# Substitutions in an antibody Fv designed against Darcynin 1

The target was Darcynin 1, a protein from Actinomycetes. Its site spanned helices, strands and connecting loops, and mixed charged residues with alanines and aromatic side chains.

Target sequence: MRYGIVLTCTVTPRWLALSREERDAMRAAHLDPVFAAYADRVRARFFDAEAFNGRFSDFAVLETDDLGAYYFLVEALRDTPLVSEGHFVLGEVFLGVEDGFQAYQRALAEGAGSR

Starting Fv: VH: EVQLVESGGGLVQPGGSLRLSCAASGFPIGPALMNWVRQAPGKGLEWVGEIRQYFGEDTTHYAESVKGRFTISRDDSKNSLYLQMNSLKTEDTAVYYCARLPIFSASPVSEEYRVPPWGQGTTVTVSS VL: DIVMTQTPLSLSVTPGQPASISCKSSQSLLTSLGYNYLNWVLQKPGQSPQRLIYEASNRDSGVPDRFSGSGSGTDFTLKISRVEAEDVGVYYCMQDYSPPTFGQGTKLEIK

Co-folded model of the target and the binder:
């Protein structure tokens, strides 16, 4: 079963006070390794969203068949200085099942035919 | 530098057993989805099996041709992957690779993290 | 399991000429988000396999732009616009929509 996930987050004034070089270093040291560690189970794309709303600055679109890997990825993000020292605030999570209705219809057909 | 190194191959009789090792460096093996892939002499690549963690517990899956005979395990303290092969058959003769597969691209993460590592392989020969 | 079928199984190409390899999957590799779980892998003589193309059409870092991937769903193609001596080896398509499976391989040789 494959899942689609939207994870929103907001950068804070503490993040915005950093230079571009400092932001790049923080991403390389703390963000990239977390996503790289789970890159074989969680597919991720990142989007800048600040110009399009006032509620969050960024979101990621994630794809996975392994919610355990997703859950640990989020725990690892929380443990980085990016989150624990208040540079990023993790926001809302929207979770869906790819083709969930079709999977349900197949299960009904199999149950009617077998037991 | 990201590296995988297989060892433990050799000559074994049909029905025998052998244990392969794969030492990983440059990334932690625990959160990784690790695989064994084999290549029979003169043949193509064949997936053998995978291991991953699900809430701290190892979950494994195997190709039908090796189910019940092969077992994949991991030792996080040694950053190492293992393949226990039992009830070996002549058709198991192959070079065995460990590999991190799949690796999905994640933008804007540095592309160097996106190169799927493969080991150099270790040769298993099963013959009477 | 998803069966991957490659054609041709062998190519002999004059340097500088194009090459094309086809791959068909037994079921769609396209996700609802528009991604194809299809990779192209090269095994050069005496070397371990290495990925060239991911998600059907994206080149990995360091892969020359003479390599291009195309296709979607069940039909995929790898093209080399001008074959060079260093391109010799066996090319595999590989799907990672489910446990990985590989095509039979296409051996590329220089005439």
């Amino acid at each position: 079963m494959r899942y689609g996930i939207v994870l929103t987050c907001t950068v804070t004034p503490r993040w915005l006070a950093l230079s571009r070089e400092e932001r790049d270093a923080m991403r390389a040291a703390h963000l990239d390794p977390v996503f790289a560690a789970y890159a074989d189970r969680v597919r991720a794309r990142f989007f800048d969203a600040e110009a399009f709303n006032g509620r969050f600055s960024d979101f990621a679109v994630l794809e996975t068949d392994d919610l355990g890997a997703y859950y640990f990825l989020v725990e690892a993000l929380r443990d980085t200085p990016l989150v624990s020292e208040g540079h990023f605030v993790l926001g809302e999570v929207f979770l869906g099942v790819e083709d969930g209705f079709q999977a349900y219809q197949r299960a009904l057909a199999e149950g009617a035919g077998s037991r | 530098e990201v590296q995988l190194v297989e060892s433990g191959g050799g000559l074994v009789q049909p029905g025998g057993s052998l244990r392969l090792s794969c030492a990983a460096s440059g990334f932690p093996i625990g959160p990784a989805l690790m695989n064994w892939v084999r290549q029979a002499p003169g043949k193509g690549l064949e997936w053998v099996g995978e291991i991953r963690q699900y809430f701290g517990e190892d979950t494994t899956h195997y190709a039908e041709s090796v189910k019940g005979r092969f077992t994949i395990s991991r030792d996080d303290s040694k950053n190492s992957l293992y393949l226990q092969m039992n009830s070996l058959k002549t058709e198991d003769t192959a070079v065995y690779y460990c590999a991190r597969l799949p690796i999905f691209s994640a933008s804007p993460v540095s592309e160097e993290y996106r190169v799927p590592p493969w080991g150099q392989g270790t040769t298993v020969t099963v013959s009477s | 399991d998803i069966v991957m079928t490659q054609t041709p199984l062998s190519l002999s190409v004059t340097p500088g000429q194009p090459a094309s390899i086809s791959c068909k999957s037994s079921q769609s590799l396209l996700t609802s988000l528009g991604y194809n779980y299809l990779n192209w892998v090269l095994q050069k003589p005496g070397q371990s396999p290495q990925r060239l193309i991911y998600e059907a059409s994206n080149r990995d870092s360091g892969v020359p732009d003479r390599f291009s991937g195309s296709g979607s769903g069940t039909d995929f193609t790898l093209k080399i616009s001008r074959v060079e001596a260093e391109d010799v080896g066996v090319y595999y398509c590989m799907q990672d929509y489910s446990p990985p499976t590989f095509g039979q391989g296409t051996k590329l040789e220089i005439k």

All structures and binding outcomes described here were computed, not measured in a laboratory. VH and VL were each numbered sequentially, and residues without either label belong to the target unless named as a substitution site. Each mutant was made from, and compared with, the incumbent, the best design at that point. The first incumbent was the starting Fv, which could not be placed reliably on the target.

## VH F104D and VH R114N

Once VH F104D and VH R114N were introduced, the predicted interaction weakened. CDR-H3 lost an aromatic ring and a positive charge while gaining a carboxylate. Neither design had a dependable binding geometry, so contacts could not explain the result.

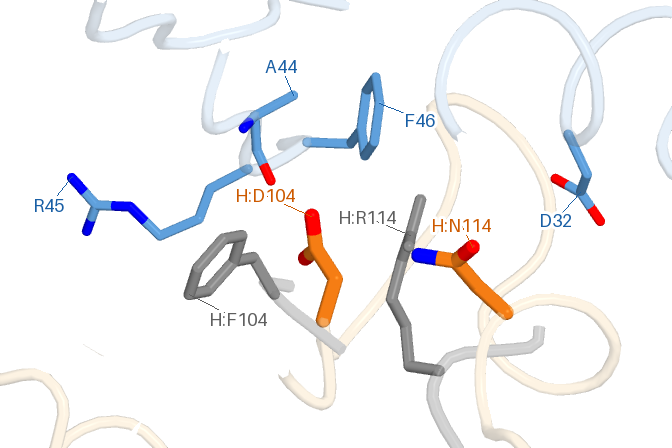
VH F104D and R114N near target Asp32, Ala44, Arg45 and Phe46, with the old binder overlaid on the new pose (old side chains gray, new ones orange, target residues blue). Only one of the repeated predictions is pictured each time, with dashes for its possible hydrogen bonds; the text counts only contacts that most of the models share.

## VH A32N and VH A106I

VH A32N with VH A106I produced looser modelled binding than the incumbent. A methyl group became a polar amide in CDR-H1, and another became a branched hydrocarbon in CDR-H3. The placement remained uncertain, and neither substitution could be singled out.

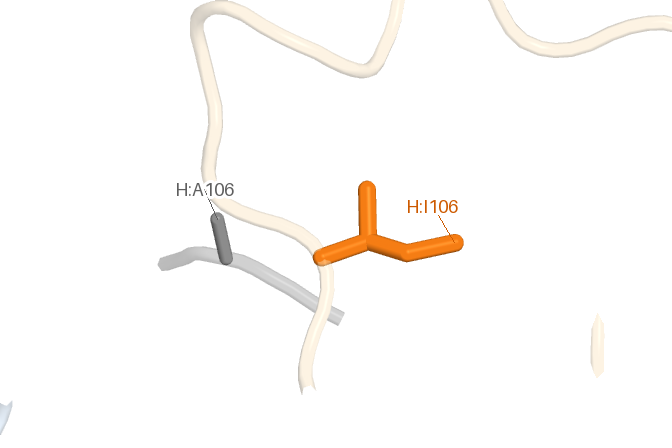
VH A106I, with the old binder overlaid on the new pose and no target residue near enough to draw.

## VL Y35Q and VL Y37R

After VL Y35Q and VL Y37R, the Fv showed a loss in predicted affinity. Both CDR-L1 tyrosines gave way to flexible side chains that could still donate hydrogen bonds. Losing the flat rings may have cost packing surface, although no reliable complex supported that inference.

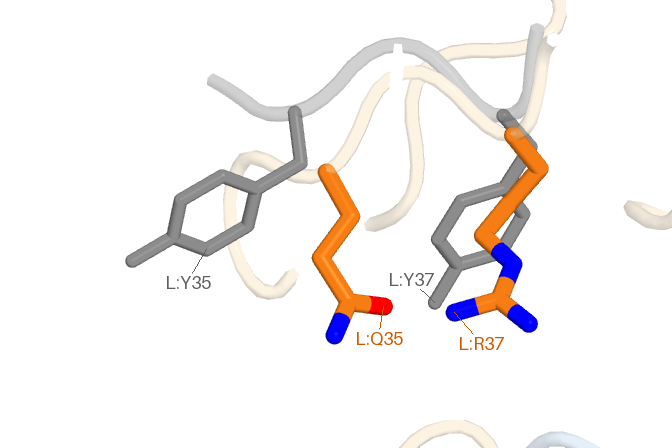
VL Y35Q and Y37R, with the old binder superposed on the new pose and no target residue within drawing range.

## VH R52S and VH R100S

There was reason to expect that VH R52S and VH R100S made binding weaker. Short, neutral serines replaced arginines in CDR-H2 and CDR-H3. This removed the reach and charge suited to salt bridges, but no target partners could be assigned in either design.

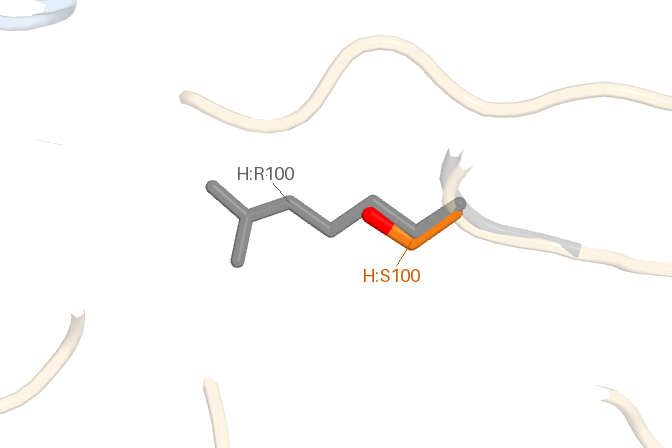
VH R100S, with the old binder laid over the new pose and no target residue close enough to show.

## VH R52Y and VH F104I

With VH R52Y and VH F104I in place, the computed interaction weakened. CDR-H2 traded a charge for a phenol ring, while CDR-H3 kept a hydrophobic residue but lost its aromatic face. The complex was too uncertain to show which mattered.

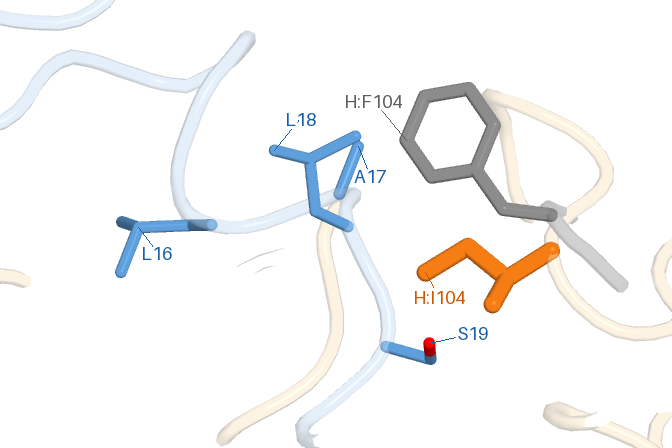
VH F104I near target Leu16, Ala17, Leu18 and Ser19, with the old binder overlaid on the new pose.

## VH R114L and VL Y35D

Compared with the incumbent, VH R114L and VL Y35D gave looser predicted binding. Removing a CDR-H3 arginine and adding a CDR-L1 aspartate both made the Fv more negative. Without trustworthy contacts, charge could not be separated from the changes in shape.

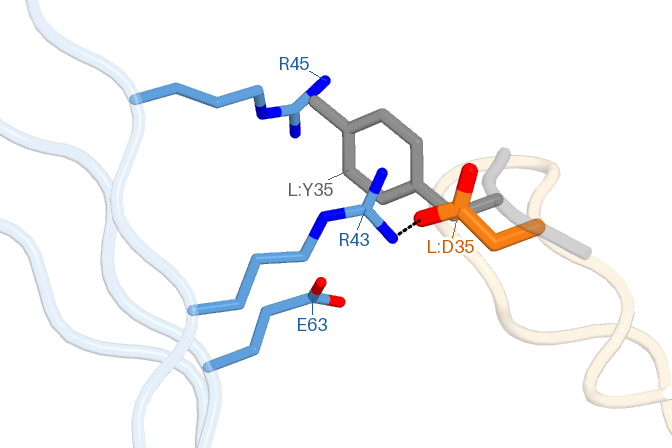
VL Y35D near target Arg43, Arg45 and Glu63.

## VH A106E and VL Y97T

After VH A106E and VL Y97T, modelled affinity fell below that of the incumbent. CDR-H3 gained a carboxylate, which is costly to bury without a partner, and CDR-L3 lost a broad ring. Either might have contributed, but the binding mode was unresolved.

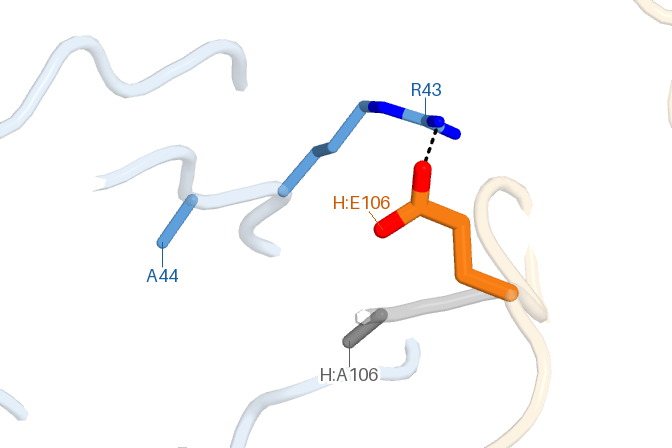
VH A106E near target Arg43 and Ala44, with the old binder superposed on the new pose.

## VH P31Q and VH R52Y

VH P31Q and VH R52Y were expected to make binding weaker. Glutamine lifted proline's restraint on the CDR-H1 backbone, and tyrosine again displaced the CDR-H2 arginine. The recurring losses hinted that VH Arg52 was useful, though it was never changed alone and this mutant had no settled orientation.

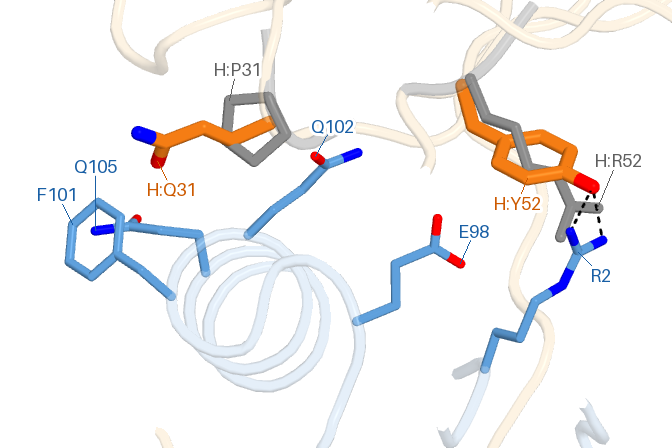
VH P31Q and R52Y near target Arg2, Glu98, Phe101, Gln102 and Gln105, with the old binder overlaid on the new pose.

## VH F104D and VH V109F

Once VH F104D and VH V109F were introduced, the modelled interaction weakened. A phenylalanine added farther along CDR-H3 thus did not rescue a mutant with aspartate in place of VH Phe104. No dependable contacts were available to say why.

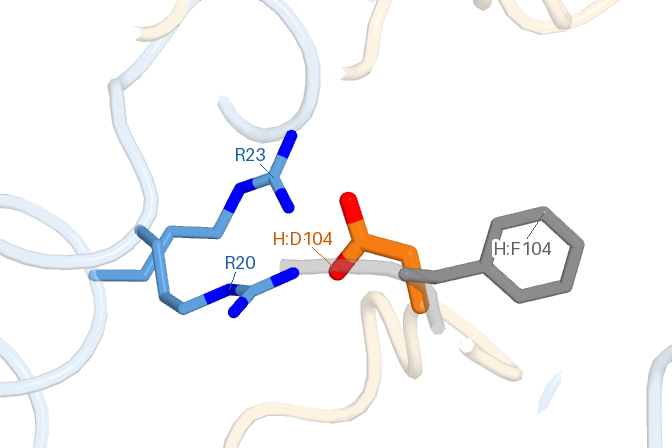
VH F104D near target Arg20 and Arg23, with the old binder laid over the new pose.

## VH F104V and VH Y113A

VH F104V with VH Y113A produced looser computed binding than the incumbent. Both substitutions cut CDR-H3 aromatics down to small aliphatic groups. Reduced packing surface was a plausible cause, although the Fv's position remained in doubt.

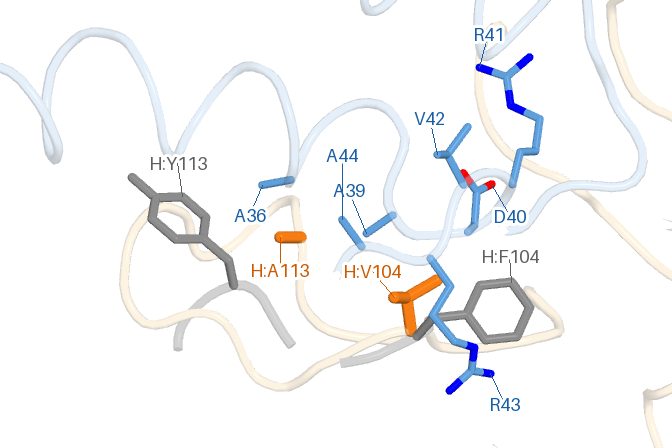
VH F104V and Y113A near target Ala36 and the stretch from Ala39 to Ala44.

## VH L33E and VL Y35D

Following VH L33E and VL Y35D, the Fv lost predicted affinity. Carboxylates replaced a CDR-H1 leucine and a CDR-L1 tyrosine. Such groups give up water less readily than those they replaced, a possible penalty that the uncertain complex could not confirm.

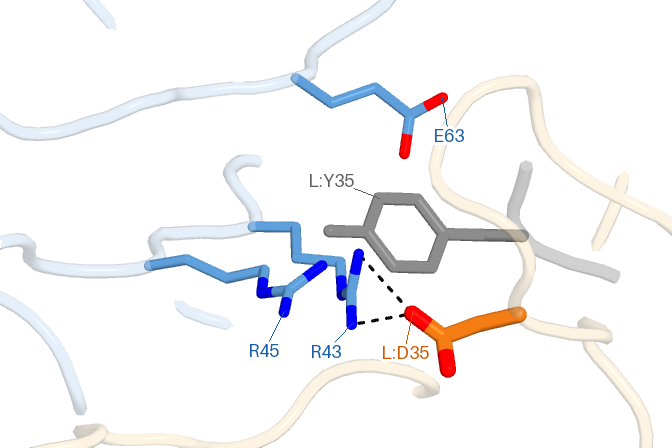
VL Y35D shown with target Arg43, Arg45 and Glu63.

## VH Y54F and VL Y37W

There was reason to expect weaker binding from VH Y54F and VL Y37W. Both positions stayed aromatic, but CDR-H2 lost a hydroxyl and CDR-L1 exchanged a phenol for a bulkier indole. Aromatic character alone was apparently insufficient, and the contacts again could not be established.

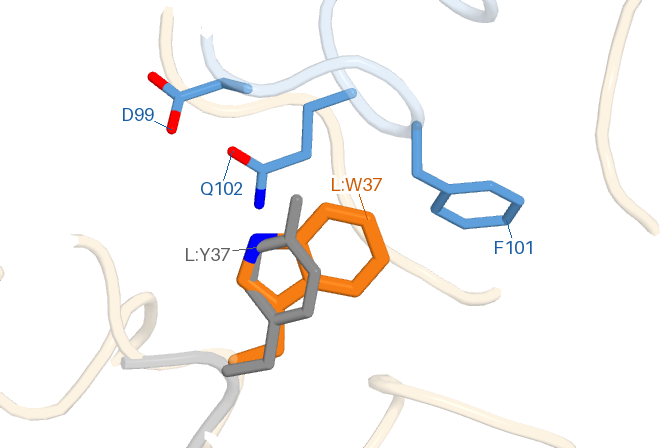
VL Y37W near target Asp99, Phe101 and Gln102, with the old binder overlaid on the new pose.

## VH R100S and VH S105G

When VH R100S and VH S105G were introduced, the predicted interaction weakened. CDR-H3 lost a positive charge and gained a glycine, which may have made the loop harder to order. No reliable geometry was available to test this, and the starting Fv remained the incumbent.

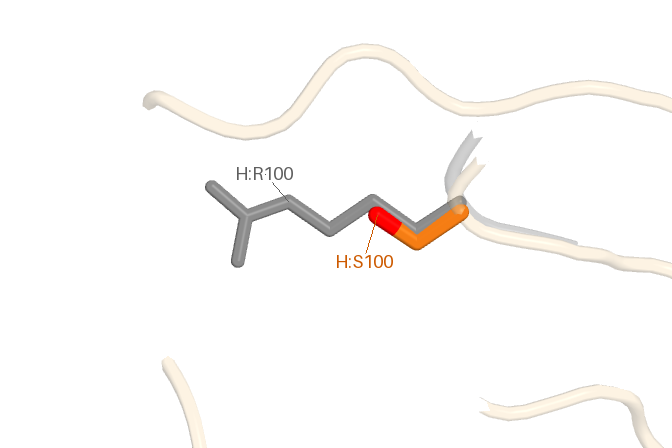
VH R100S, with the old binder superposed on the new pose and no target residue near enough to draw.

## VH Y54N and VH A106N

VH Y54N with VH A106N produced tighter predicted binding, and this mutant became the incumbent. The Fv could now be placed on the target. VH Asn54 in CDR-H2 only grazed target Phe72, and VH Asn106 in CDR-H3 made marginal contact with target Arg43.

Such light contacts did not account for the gain. Asparagine's compact, neutral amide can both donate and accept hydrogen bonds, and may have suited VH position 106 better than isoleucine or glutamate had. Each of those residues came with a different second substitution, however, so neither asparagine could take the credit.

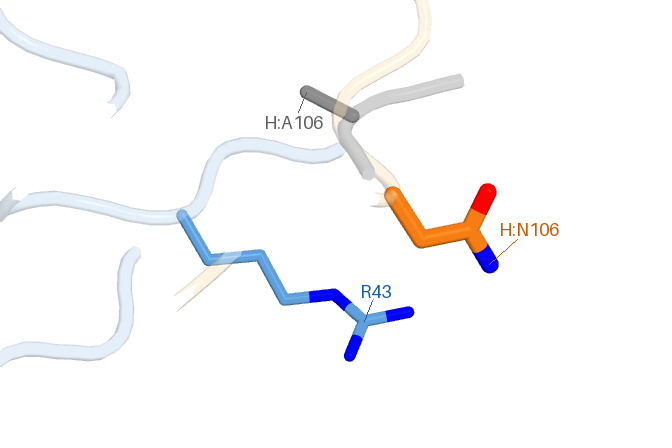
VH A106N near target Arg43, with the old binder laid over the new pose.

## VH P31A and VH P102R

After VH P31A and VH P102R, the Fv showed a large gain in predicted affinity, and both substitutions were carried forward. In CDR-H1, VH Ala31 kept the backbone hydrogen bond to target Arg41 but lost proline's packing against target Ala37 and Tyr38. In CDR-H3, VH Pro102 had rested against target Asp40, whereas VH Arg102 hydrogen-bonded to that residue's backbone.

Elsewhere, VH Phe104 settled against target Ala39 and VH Asn106 against target Arg43. VL Tyr37 shifted its packing from target Arg2 to Glu63, and VH Gln53 no longer lay against target Phe72. Replacing the CDR-H3 proline may have let the loop fit more closely while adding a hydrogen-bond donor, but the two substitutions were not tested separately.

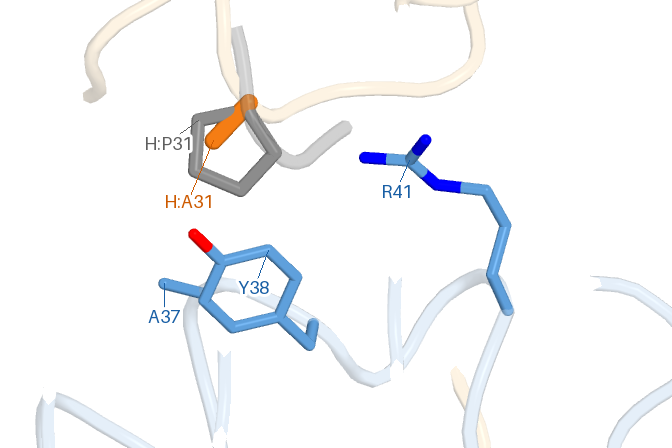
VH P31A near target Ala37, Tyr38 and Arg41.

## VH I103K and VL L33F

VH I103K and VL L33F were expected to make binding weaker, and neither was retained. In CDR-H3, VH residue 103 only brushed target Ala39 and Asp40 as either isoleucine or lysine, so the added charge formed no salt bridge. In CDR-L1, VL Leu33 had packed against target Val61 and Glu63. Phenylalanine kept the Glu63 contact and reached target Gly4 and Glu98, but gave up Val61.

VH Ala31 gained packing with target Ala37 and Tyr38, as did VH Arg102 with target Asp40, while VL Glu55 lost its packing against target Arg43. The larger ring may have unsettled the fit of VL, but these mixed changes did not clearly explain the outcome.

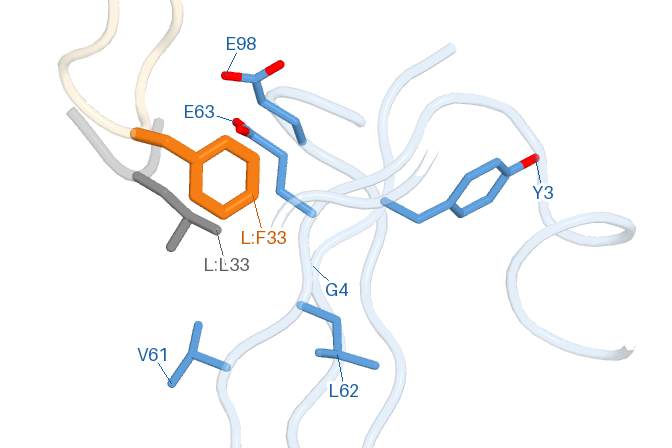
VL L33F near target Tyr3, Gly4, Val61, Leu62, Glu63 and Glu98.

## VH A31P and VH S107T

Once VH A31P and VH S107T were introduced, the predicted interaction strengthened, and the mutant became the incumbent. The restored CDR-H1 proline again lay against target Ala37 and Tyr38 and kept the backbone hydrogen bond to target Arg41. In CDR-H3, VH Ser107 had formed a backbone-to-backbone hydrogen bond with target Ala44 and had also bonded to the backbone of target Phe46. VH Thr107 made no persistent contact.

VH Arg100 gained a hydrogen bond to the backbone of target Ala37. Packing was lost between VH Pro108 and target Leu31, and between VL Tyr37 and target Glu63. A closer fit against the target helix may have outweighed these losses, which would also suggest that the earlier large gain owed more to VH P102R than to VH P31A. The accompanying threonine left both readings unproven.

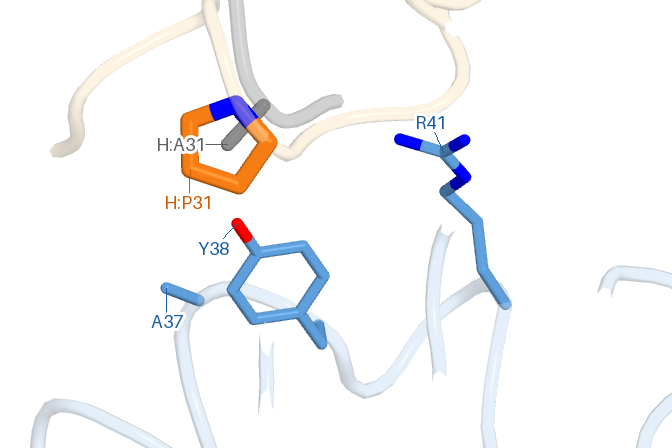
VH A31P near target Ala37, Tyr38 and Arg41.

## The resulting Fv

The last mutant was the best overall, with predicted binding far stronger than that of the start and a confidently modelled interface. It carried VH Y54N, P102R, A106N and S107T, with VH Pro31 restored and VL unchanged.

Final Fv: VH: EVQLVESGGGLVQPGGSLRLSCAASGFPIGPALMNWVRQAPGKGLEWVGEIRQNFGEDTTHYAESVKGRFTISRDDSKNSLYLQMNSLKTEDTAVYYCARLRIFSNTPVSEEYRVPPWGQGTTVTVSS VL: DIVMTQTPLSLSVTPGQPASISCKSSQSLLTSLGYNYLNWVLQKPGQSPQRLIYEASNRDSGVPDRFSGSGSGTDFTLKISRVEAEDVGVYYCMQDYSPPTFGQGTKLEIK

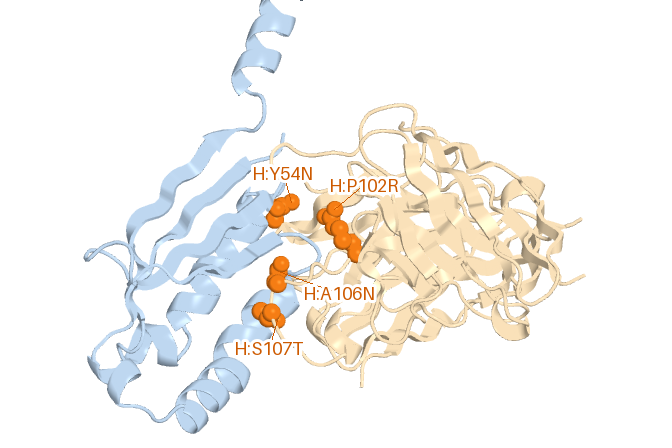
The whole final complex, with the target pale blue, the Fv pale orange and side chains that differ from the start as orange spheres.

## What the predictions favored

The predictions favored a VH that gripped the target from Ala36 to Ala44, often through its backbone. Hydrogen-bond donors suited this stretch: VH Arg100 bonded to the backbone of target Ala37, VH Arg102 to that of Asp40, and VH Asn106 to those of Val42 and Ala44. VH Asn54 hydrogen-bonded to target Arg41. Arginines also met the acidic residues, with VH Arg100 forming a salt bridge to target Asp40 and VH Arg52 to target Asp66, despite the like charge of target Arg41 nearby.

Nonpolar and aromatic side chains supplied the surrounding packing. VH Phe104 lay along target Ala39 to Arg43, VH Pro31 against Ala37 and Tyr38, VH Leu33 against Asp40 and Arg41, and VH Tyr113 against Ala36. VH Phe55 covered target Gly68, Tyr71 and Phe72.

In VL, the favored residues mostly offered hydroxyl groups. VL Thr31 and Tyr37 hydrogen-bonded to target Glu63, VL Ser32 to target Glu98, and VL Tyr35 to target Arg45. VL Glu55 formed a salt bridge with target Arg43, and VL Tyr97 rested against target Arg2.

The predictions disfavored mutants that removed VH Arg52 or Arg100, replaced VH Phe104 or the interface tyrosines of the final design, put carboxylates at VH 33, 104 or 106 or VL 35, or combined a bulkier VL 33 with lysine at VH 103. Because all substitutions came in pairs, these cautions were firmest where losses recurred with different partners, which favored keeping arginine at VH 52 and 100, phenylalanine at VH 104, and tyrosine at VL 35 and 37.